Designing a minibinder against a YigZ family protein

The target is a YigZ family protein from Gammaproteobacteria.

Target sequence: MFLEPVDTVCEEIEIKKSKFISWAKKVLSRQDAMDFVLELRAQYPDARHVCWGYLIGDPNNSTNSGCNDDGEPSGTAGKPILSQINYSNIGNVVVVTVRYFGGIRLGAGGLVRAYRESAQKALQALKTEEYTPLIDVTLLCSFNEENHLRRLVESLSGQITDAQYKTEVALTVKLPEKSKIKLTQSLAGFSVEVIFKDRTTS

Starting binder sequence: MSLEEELKLYKANKKIAEEALKIVEKAIKEGDKAKEKNDTEEIEMILFELYSSVLDLEVIISKNQVKIKEVEKAL

Modelled complex:
């Protein structure tokens, strides 16, 4: 279980006259994150650095994350941002930090500290909710059982997306993954075939 | 490995990382004092390495805490 964003936020800090503006937003893919980065580059065309980190999926089991320093010294901006995302246990998120130099050098250690603090402030302001993954389920049942299954799916916060009628009824359902066990338990003792559709990402 | 053995492992990992973090934070405090007196490129490089370690240790602590919660719920 992990949290995901429900809004978009912008927070600003100032350290030694440098301004750090951090945006945090829900994204569902690397492309969504890069589109947001491009949007912010257009919004801040005179900024020398537009640094970012993103993470798609479960922070504790994701292979889809990345970061970028955008001309800052290596490891001083993108890594602090991504580390704060990982620390927060928030997934499906991008954080973009726009920096305006204020005339006082921070040094490499100072930059790490500043980007960490700016990203942290945005992530702390971000409203989140528990991630509710949906799974695809096919229920094969008799015509007599169809109405009972439709009520059961509804009671588990599922949605019937298709129904096919041949020698038996095939219901295609989108169901919260957390309801999988309850669905299986509720169907014990019925002649209903349950087919879960799992995806393997490579 | 049993759930009880996994829990013991995750707690040990978290404890080791927390102890390391205390040491690194102490060193950062000394580095900040040294920078205040004589701001050199070498002190900045040391502080960069120390803060980079803080980032890694914090993530390790957080990820092990999540696993502790998951195993405790299963027990």
């Amino acid at each position: 279980m992990f949290l995901e964003p429900v809004d978009t936020v912008c927070e600003e800090i100032e350290i030694k006259k440098s301004k750090f503006i951090s945006w945090a937003k829900k994204v569902l893919s690397r492309q969504d994150a890069m589109d947001f980065v491009l949007e912010l580059r257009a919004q801040y065309p005179d900024a020398r650095h537009v640094c970012w980190g993103y993470l798609i999926g479960d922070p504790n089991n994701s292979t889809n994350s990345g970061c970028n320093d955008d001309g800052e010294p290596s490891g001083t901006a993108g890594k602090p941002i991504l580390s704060q995302i990982n620390y927060s246990n928030i997934g499906n998120v991008v954080v973009v930090t726009v920096r305006y130099f204020g005339g006082i050098r921070l040094g490499a250690g100072g930059l790490v500290r500043a980007y960490r603090e700016s990203a942290q402030k945005a992530l702390q302001a971000l409203k989140t909710e528990e991630y509710t993954p949906l799974i695809d389920v096919t229920l094969l049942c008799s015509f007599n059982e169809e109405n009972h299954l439709r009520r059961l799916v509804e009671s588990l916060s599922g949605q019937i997306t298709d129904a096919q009628y041949k020698t038996e009824v095939a219901l295609t359902v989108k169901l919260p993954e957390k309801s999988k066990i309850k669905l299986t338990q509720s169907l014990a003792g019925f002649s209903v075939e349950v087919i879960f559709k799992d995806r393997t990402t490579s | 490995m049993s759930l009880e053995e996994e829990l013991k492992l995750y707690k040990a990992n978290k404890k080791i990382a927390e102890e390391a973090l205390k040491i690194v934070e102490k060193a950062i405090k000394e580095g900040d004092k040294a920078k205040e007196k004589n701001d050199t490129e070498e002190i900045e490089m040391i502080l960069f390495e120390l803060y980079s370690s803080v980032l890694d240790l914090e993530v390790i602590i957080s990820k092990n805490q999540v696993k502790i919660k998951e195993v405790e719920k299963a027990l």

Every structure and every statement about binding here comes from computation, not from measurement.

1. We begin with two substitutions in the binder's second helix, E to F at position 44 and L to H at position 55. E44 rests against target G107 and hydrogen-bonds to the backbone of G109, while L55 nestles among target K79, P80, S83, V112 and R116. In this binder, the pair is predicted to reduce binding sharply. The mutant has no reliable placement on the target. Losing a hydrogen-bond acceptor could do this, as could putting a polar ring in a greasy spot.

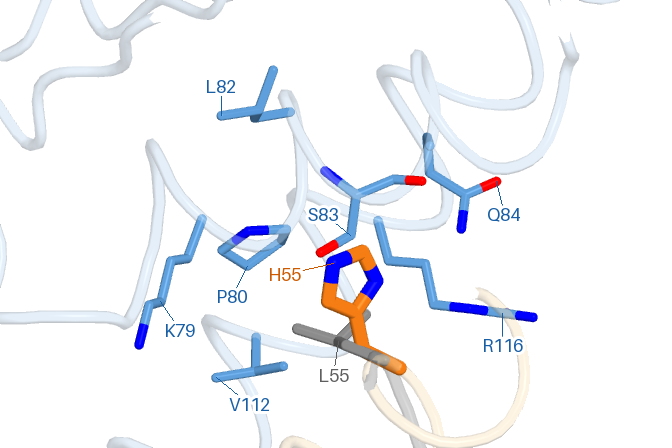
L to H at position 55, overlaid on the starting pose near target K79, P80, S83 and V112, with the old side chain gray, the new one orange and the target's residues blue. In every panel, a dashed line is a polar contact in that particular model; some don't hold up in repeat predictions, and the text doesn't count them.

2. Now take L to I at position 55 alone, where leucine spans target P80 and V112. Relative to the current lead, still the starting design, this mutant is predicted to bind far worse. I55 keeps the other neighbors but loses V112. Isoleucine is just as hydrophobic but branches closer to the backbone, so shape seems to matter here.

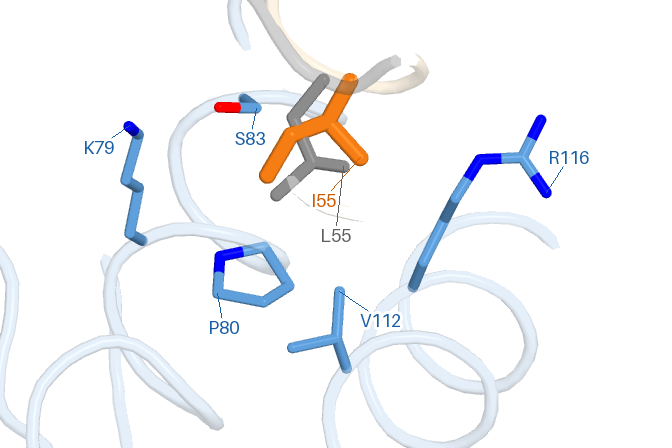
L to I at position 55, with target K79, P80, S83, V112 and R116.

3. Next we combine E to F at position 44 with L to Q at position 55, replacing the residues that meet target G109 and the patch around P80. The mutant shows greatly reduced predicted binding, and no dependable binding geometry emerges. Glutamine's amide may be a poor substitute for leucine's hydrocarbon, but with F44 also present we cannot divide the blame.

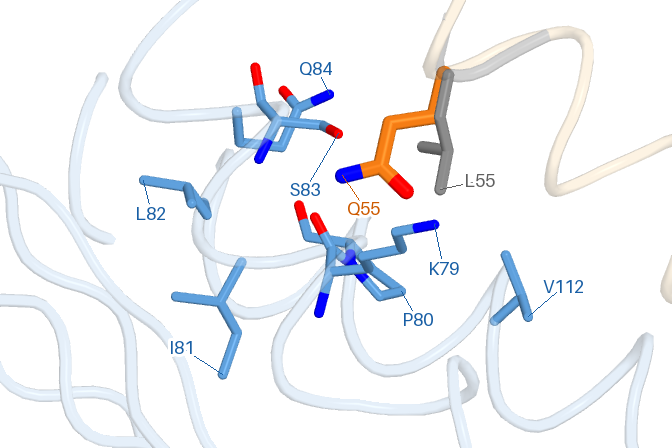
L to Q at position 55, overlaid on the starting pose near target K79, P80, S83 and V112.

4. Here the only substitution is E to L at position 44, beside target G107 and G109. It is predicted to cut binding severely, leaving the binder's placement uncertain. That stretch of target begins a helix, where exposed backbone NH groups welcome a carboxylate. Leucine has no acceptor to offer them, which likely explains the loss.

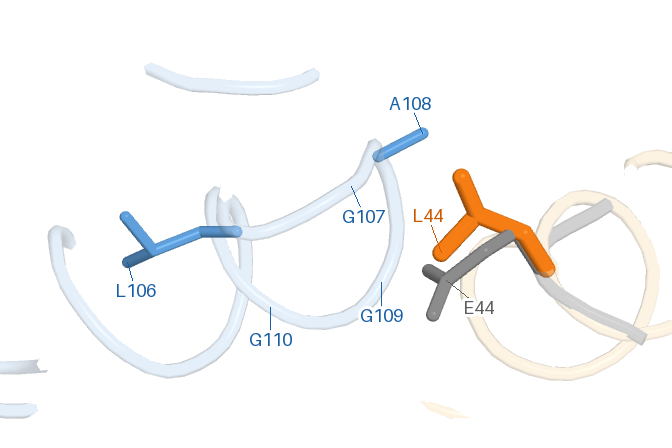
E to L at position 44, overlaid on the starting pose beside target L106 through G110.

5. This mutant carries L to S at position 47 and F to S at position 48. L47 only grazes target G109, whereas F48 lies across G75, T76, A108 and V112. Relative to the current lead, it is expected to bind much worse, and it cannot be placed with confidence. The missing phenylalanine ring is the likelier cause, though the two substitutions are not separated.

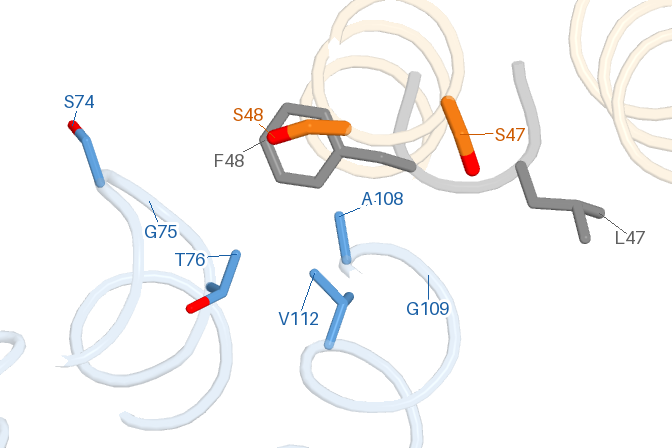
L to S at position 47 and F to S at position 48, with target G75, T76, A108, G109 and V112.

6. Now we make E to D at position 44 and S to W at position 52. E44 holds the target's G109 backbone, and S52 has no lasting contact. The mutant shows improved predicted binding and becomes the current lead, with both substitutions carried forward. D44 sits against target G107 and A108 and hydrogen-bonds to the backbones of A108 and G109. W52 covers G75, K79 and V112 and hydrogen-bonds to the G75 backbone. Farther off, binder E70 gains a hydrogen bond to the backbone of target M1. The shorter acid may cap the target helix more neatly, and the indole may fill unused space, but neither earns the credit alone.

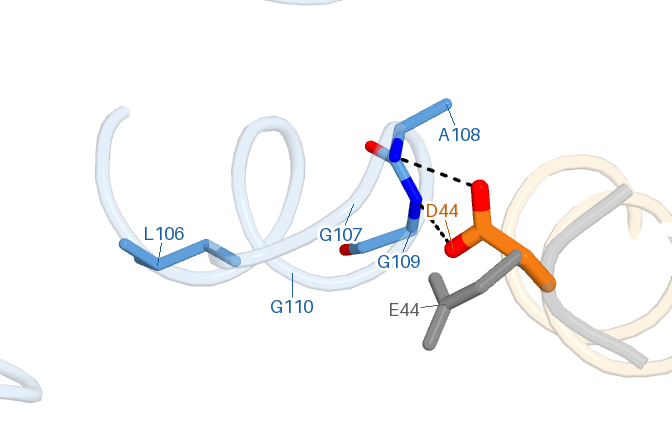
E to D at position 44, with target L106 through G110.

7. Into this lead go F to H at position 48 and L to M at position 55, the residues that approach target V112 from the G75 and P80 sides. Together they are predicted to weaken binding drastically, and no trustworthy arrangement of the complex is found. Histidine is smaller and more polar than phenylalanine, and methionine lacks leucine's fork, so either could loosen the fit.

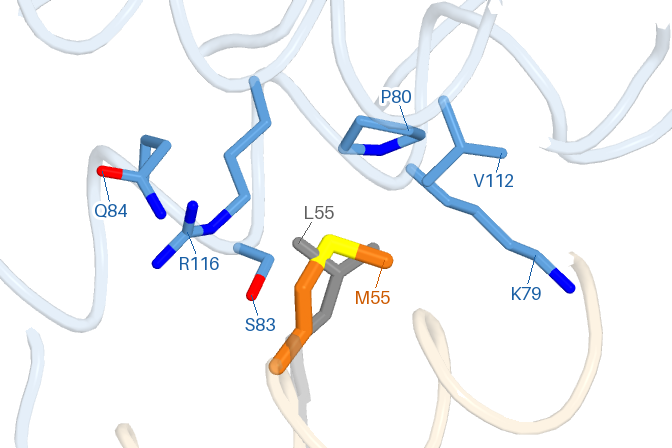
L to M at position 55, with target K79, P80, S83, V112 and R116.

8. Next come L to F at position 55 and K to E at position 63. L55 occupies the patch between target P80 and V112, while K63 merely brushes P59, N60 and N86. Relative to the current lead, this mutant is predicted to bind far worse, and its position on the target is unresolved. A rigid ring may not fit leucine's space, although the charge reversal could contribute.

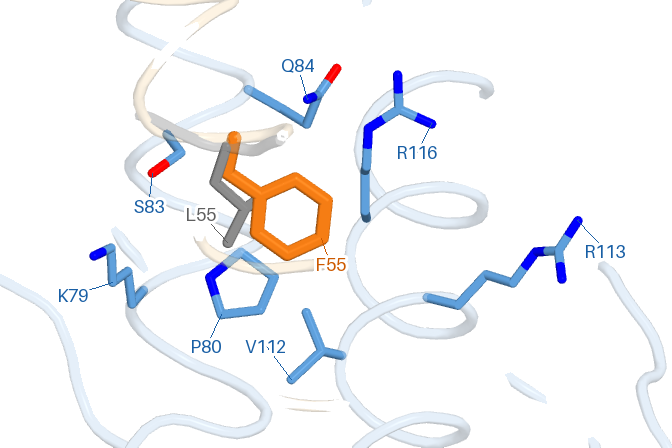
L to F at position 55, overlaid on the lead's pose near target K79, P80, S83, V112 and R116.

9. We turn to V to Y at position 59, where valine leans on target S83 and N86. The mutant shows much lower predicted binding. Y59 keeps N86 but leaves S83, and the changes spread: binder F48 loses target G75, and binder L55 loses V112. Binder S62 shifts its hydrogen bond from the backbone of target Y87 to that of N86, and binder V66 meets target N60. The bulky ring apparently nudges the helix out of its seat.

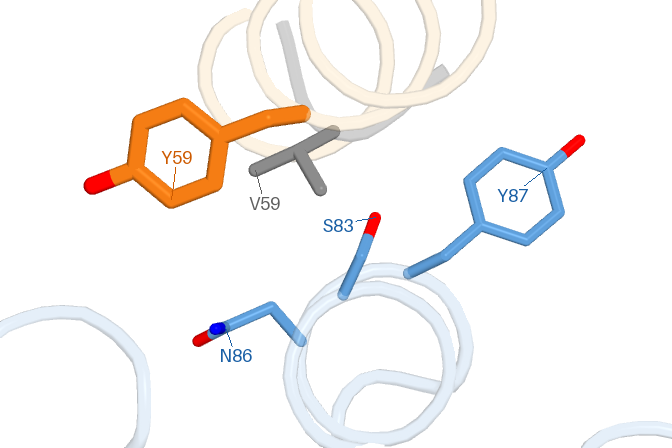
V to Y at position 59, with target S83, N86 and Y87.

10. Consider Y to Q at position 51, where tyrosine lies on target V112 and R113 and hydrogen-bonds to R113. In this binder, the substitution is not expected to alter binding appreciably, and we keep the lead. Q51 touches G109 and V112 but lets go of R113. Binder K63 gains a hydrogen bond to target N60, while binder E70 loses its bond to M1. Tyrosine's bond to R113 seems dispensable.

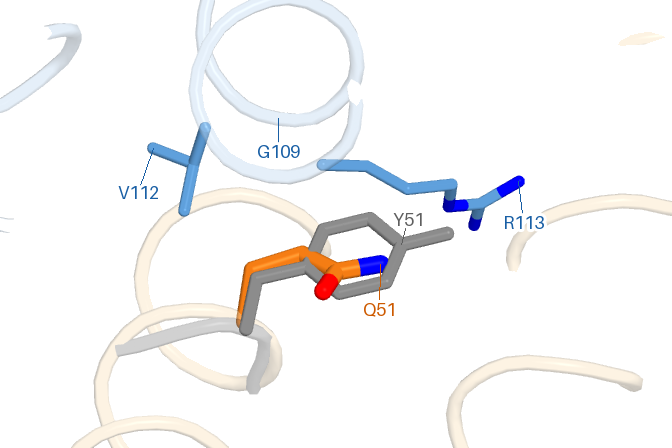
Y to Q at position 51, with target G109, V112 and R113.

11. At the same site, over target V112 and R113, we try Y to W at position 51. Relative to the current lead, this mutant is predicted to bind better, and it takes over as lead. W51 spreads across G109, V112, R113 and R116, although the hydrogen bond to R113 disappears, as does binder E70's bond to M1. A broad indole suits both valine and the flat, charged ends of arginines, so the wider coverage plausibly explains the gain.

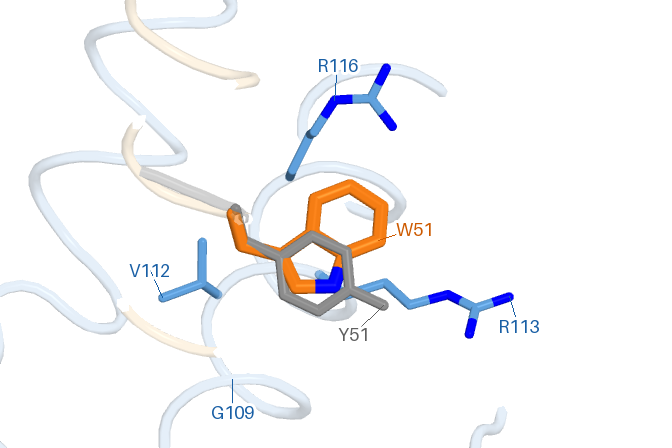
Y to W at position 51, with target G109, V112, R113 and R116.

12. In the binder's first helix, we make E to K at position 19 and K to A at position 35. E19 has no persistent target contact. K35 hydrogen-bonds to the backbone of target L106 but sits near the like charge of K16. The mutant shows essentially unchanged predicted binding and is not kept. Neither new residue engages the target, and binder K63 picks up target N60. Losing a hydrogen bond and relieving a repulsion may roughly cancel.

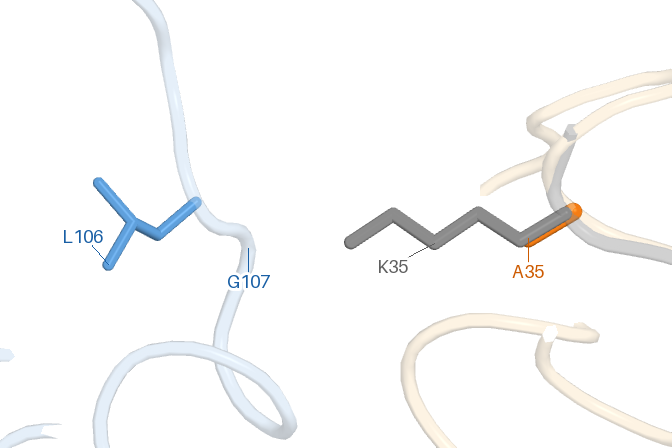
K to A at position 35, with target L106 and G107.

13. Near the end of the second helix we try E to Q at position 70, where glutamate only skims target M1. In this binder, the substitution is predicted to leave binding about the same, so the lead stands. Q70 makes no stable contact, and binder K63 again bonds to target N60. This position seems too peripheral for its charge to matter much.

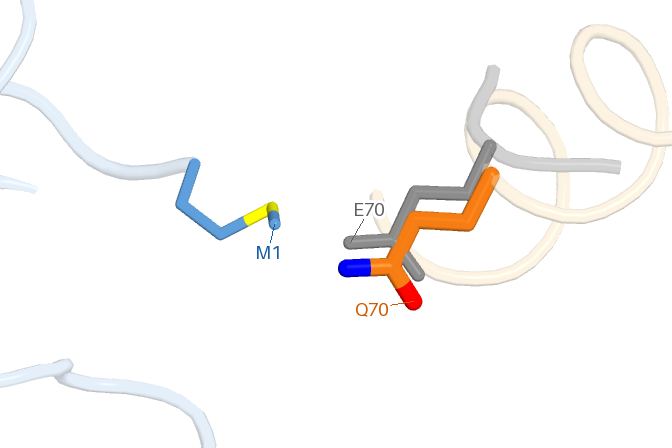
E to Q at position 70, with target M1.

14. Now comes F to E at position 48, replacing the ring that covers target G75, T76, A108 and V112. Relative to the current lead, this mutant is expected to bind far worse. E48 retains only A108. Binder D44 loses its packing against A108 and its hydrogen bond to G109, and binder L55 loses target K79. As the serine and histidine mutants also suggest, this surface appears to need a large nonpolar side chain, which may steady its neighbors too.

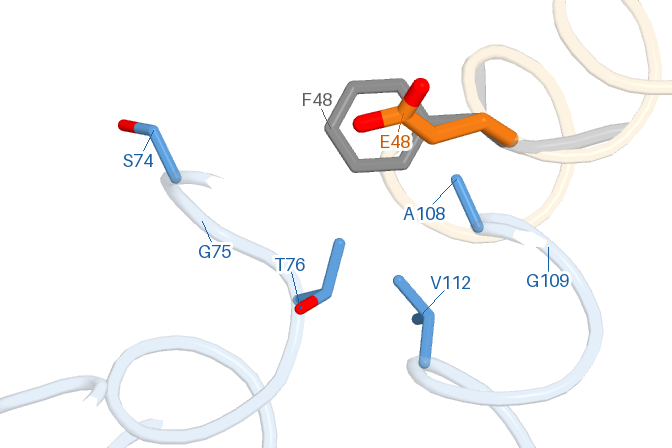
F to E at position 48, with target G75, T76, A108, G109 and V112.

15. We pair D to E at position 44 with E to Q at position 58. D44 hydrogen-bonds to the backbones of target A108 and G109. E58 rests on target Y87, hydrogen-bonds to Q84 and forms a salt bridge with R116. The mutant shows reduced predicted binding and is set aside. E44 now makes only glancing contact with G107 through G109. Q58 keeps Y87 but loses Q84, and its salt bridge becomes a neutral hydrogen bond. Either change could account for the decline.

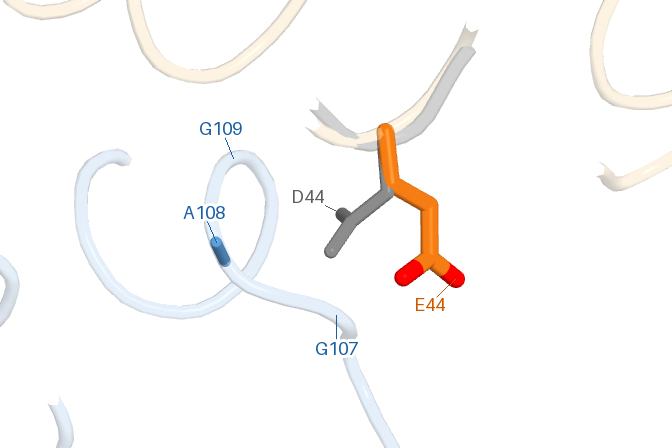
D to E at position 44, with target G107, A108 and G109.

The best design overall is mutant 11, which carries E to D at position 44, Y to W at position 51 and S to W at position 52. Its interface is modelled with confidence, and it is predicted to bind far better than the starting design.

Final binder sequence: MSLEEELKLYKANKKIAEEALKIVEKAIKEGDKAKEKNDTEEIDMILFELWWSVLDLEVIISKNQVKIKEVEKAL

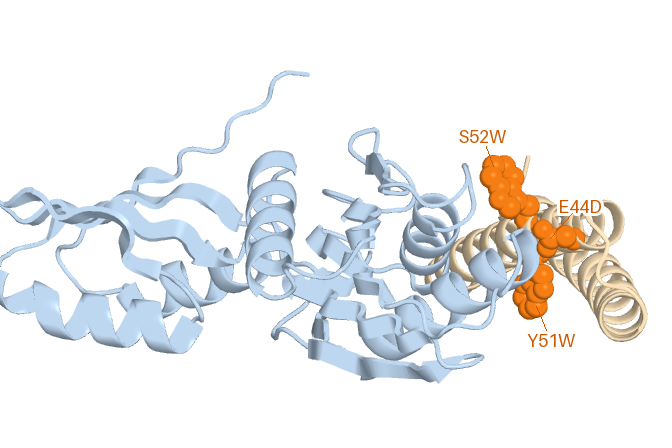
The whole final complex, with the target pale blue, the binder pale orange and the side chains that differ from the start as orange spheres.

So what does this target want? The predictions favor a helix with a hydrophobic center gathered around target V112. That means phenylalanine at binder position 48, leucine at 55, and tryptophans at 51, against R113 and R116, and at 52, against G75 and K79. At one end, they favor an acid at 44, probably aspartate, facing the backbone of A108 and G109, though D44 and W52 arrive only as a pair. At the other, they favor a compact residue such as valine at 59. Binder D56 and E58 add modelled salt bridges to target K79 and R116, while positions 19, 35 and 70 appear tolerant of the changes tried.

The predictions argue against hydrophobic residues at 44, polar or charged ones at 48, and a large ring at 59. They also discourage replacing leucine at 55, where even isoleucine is expected to cost a great deal of binding.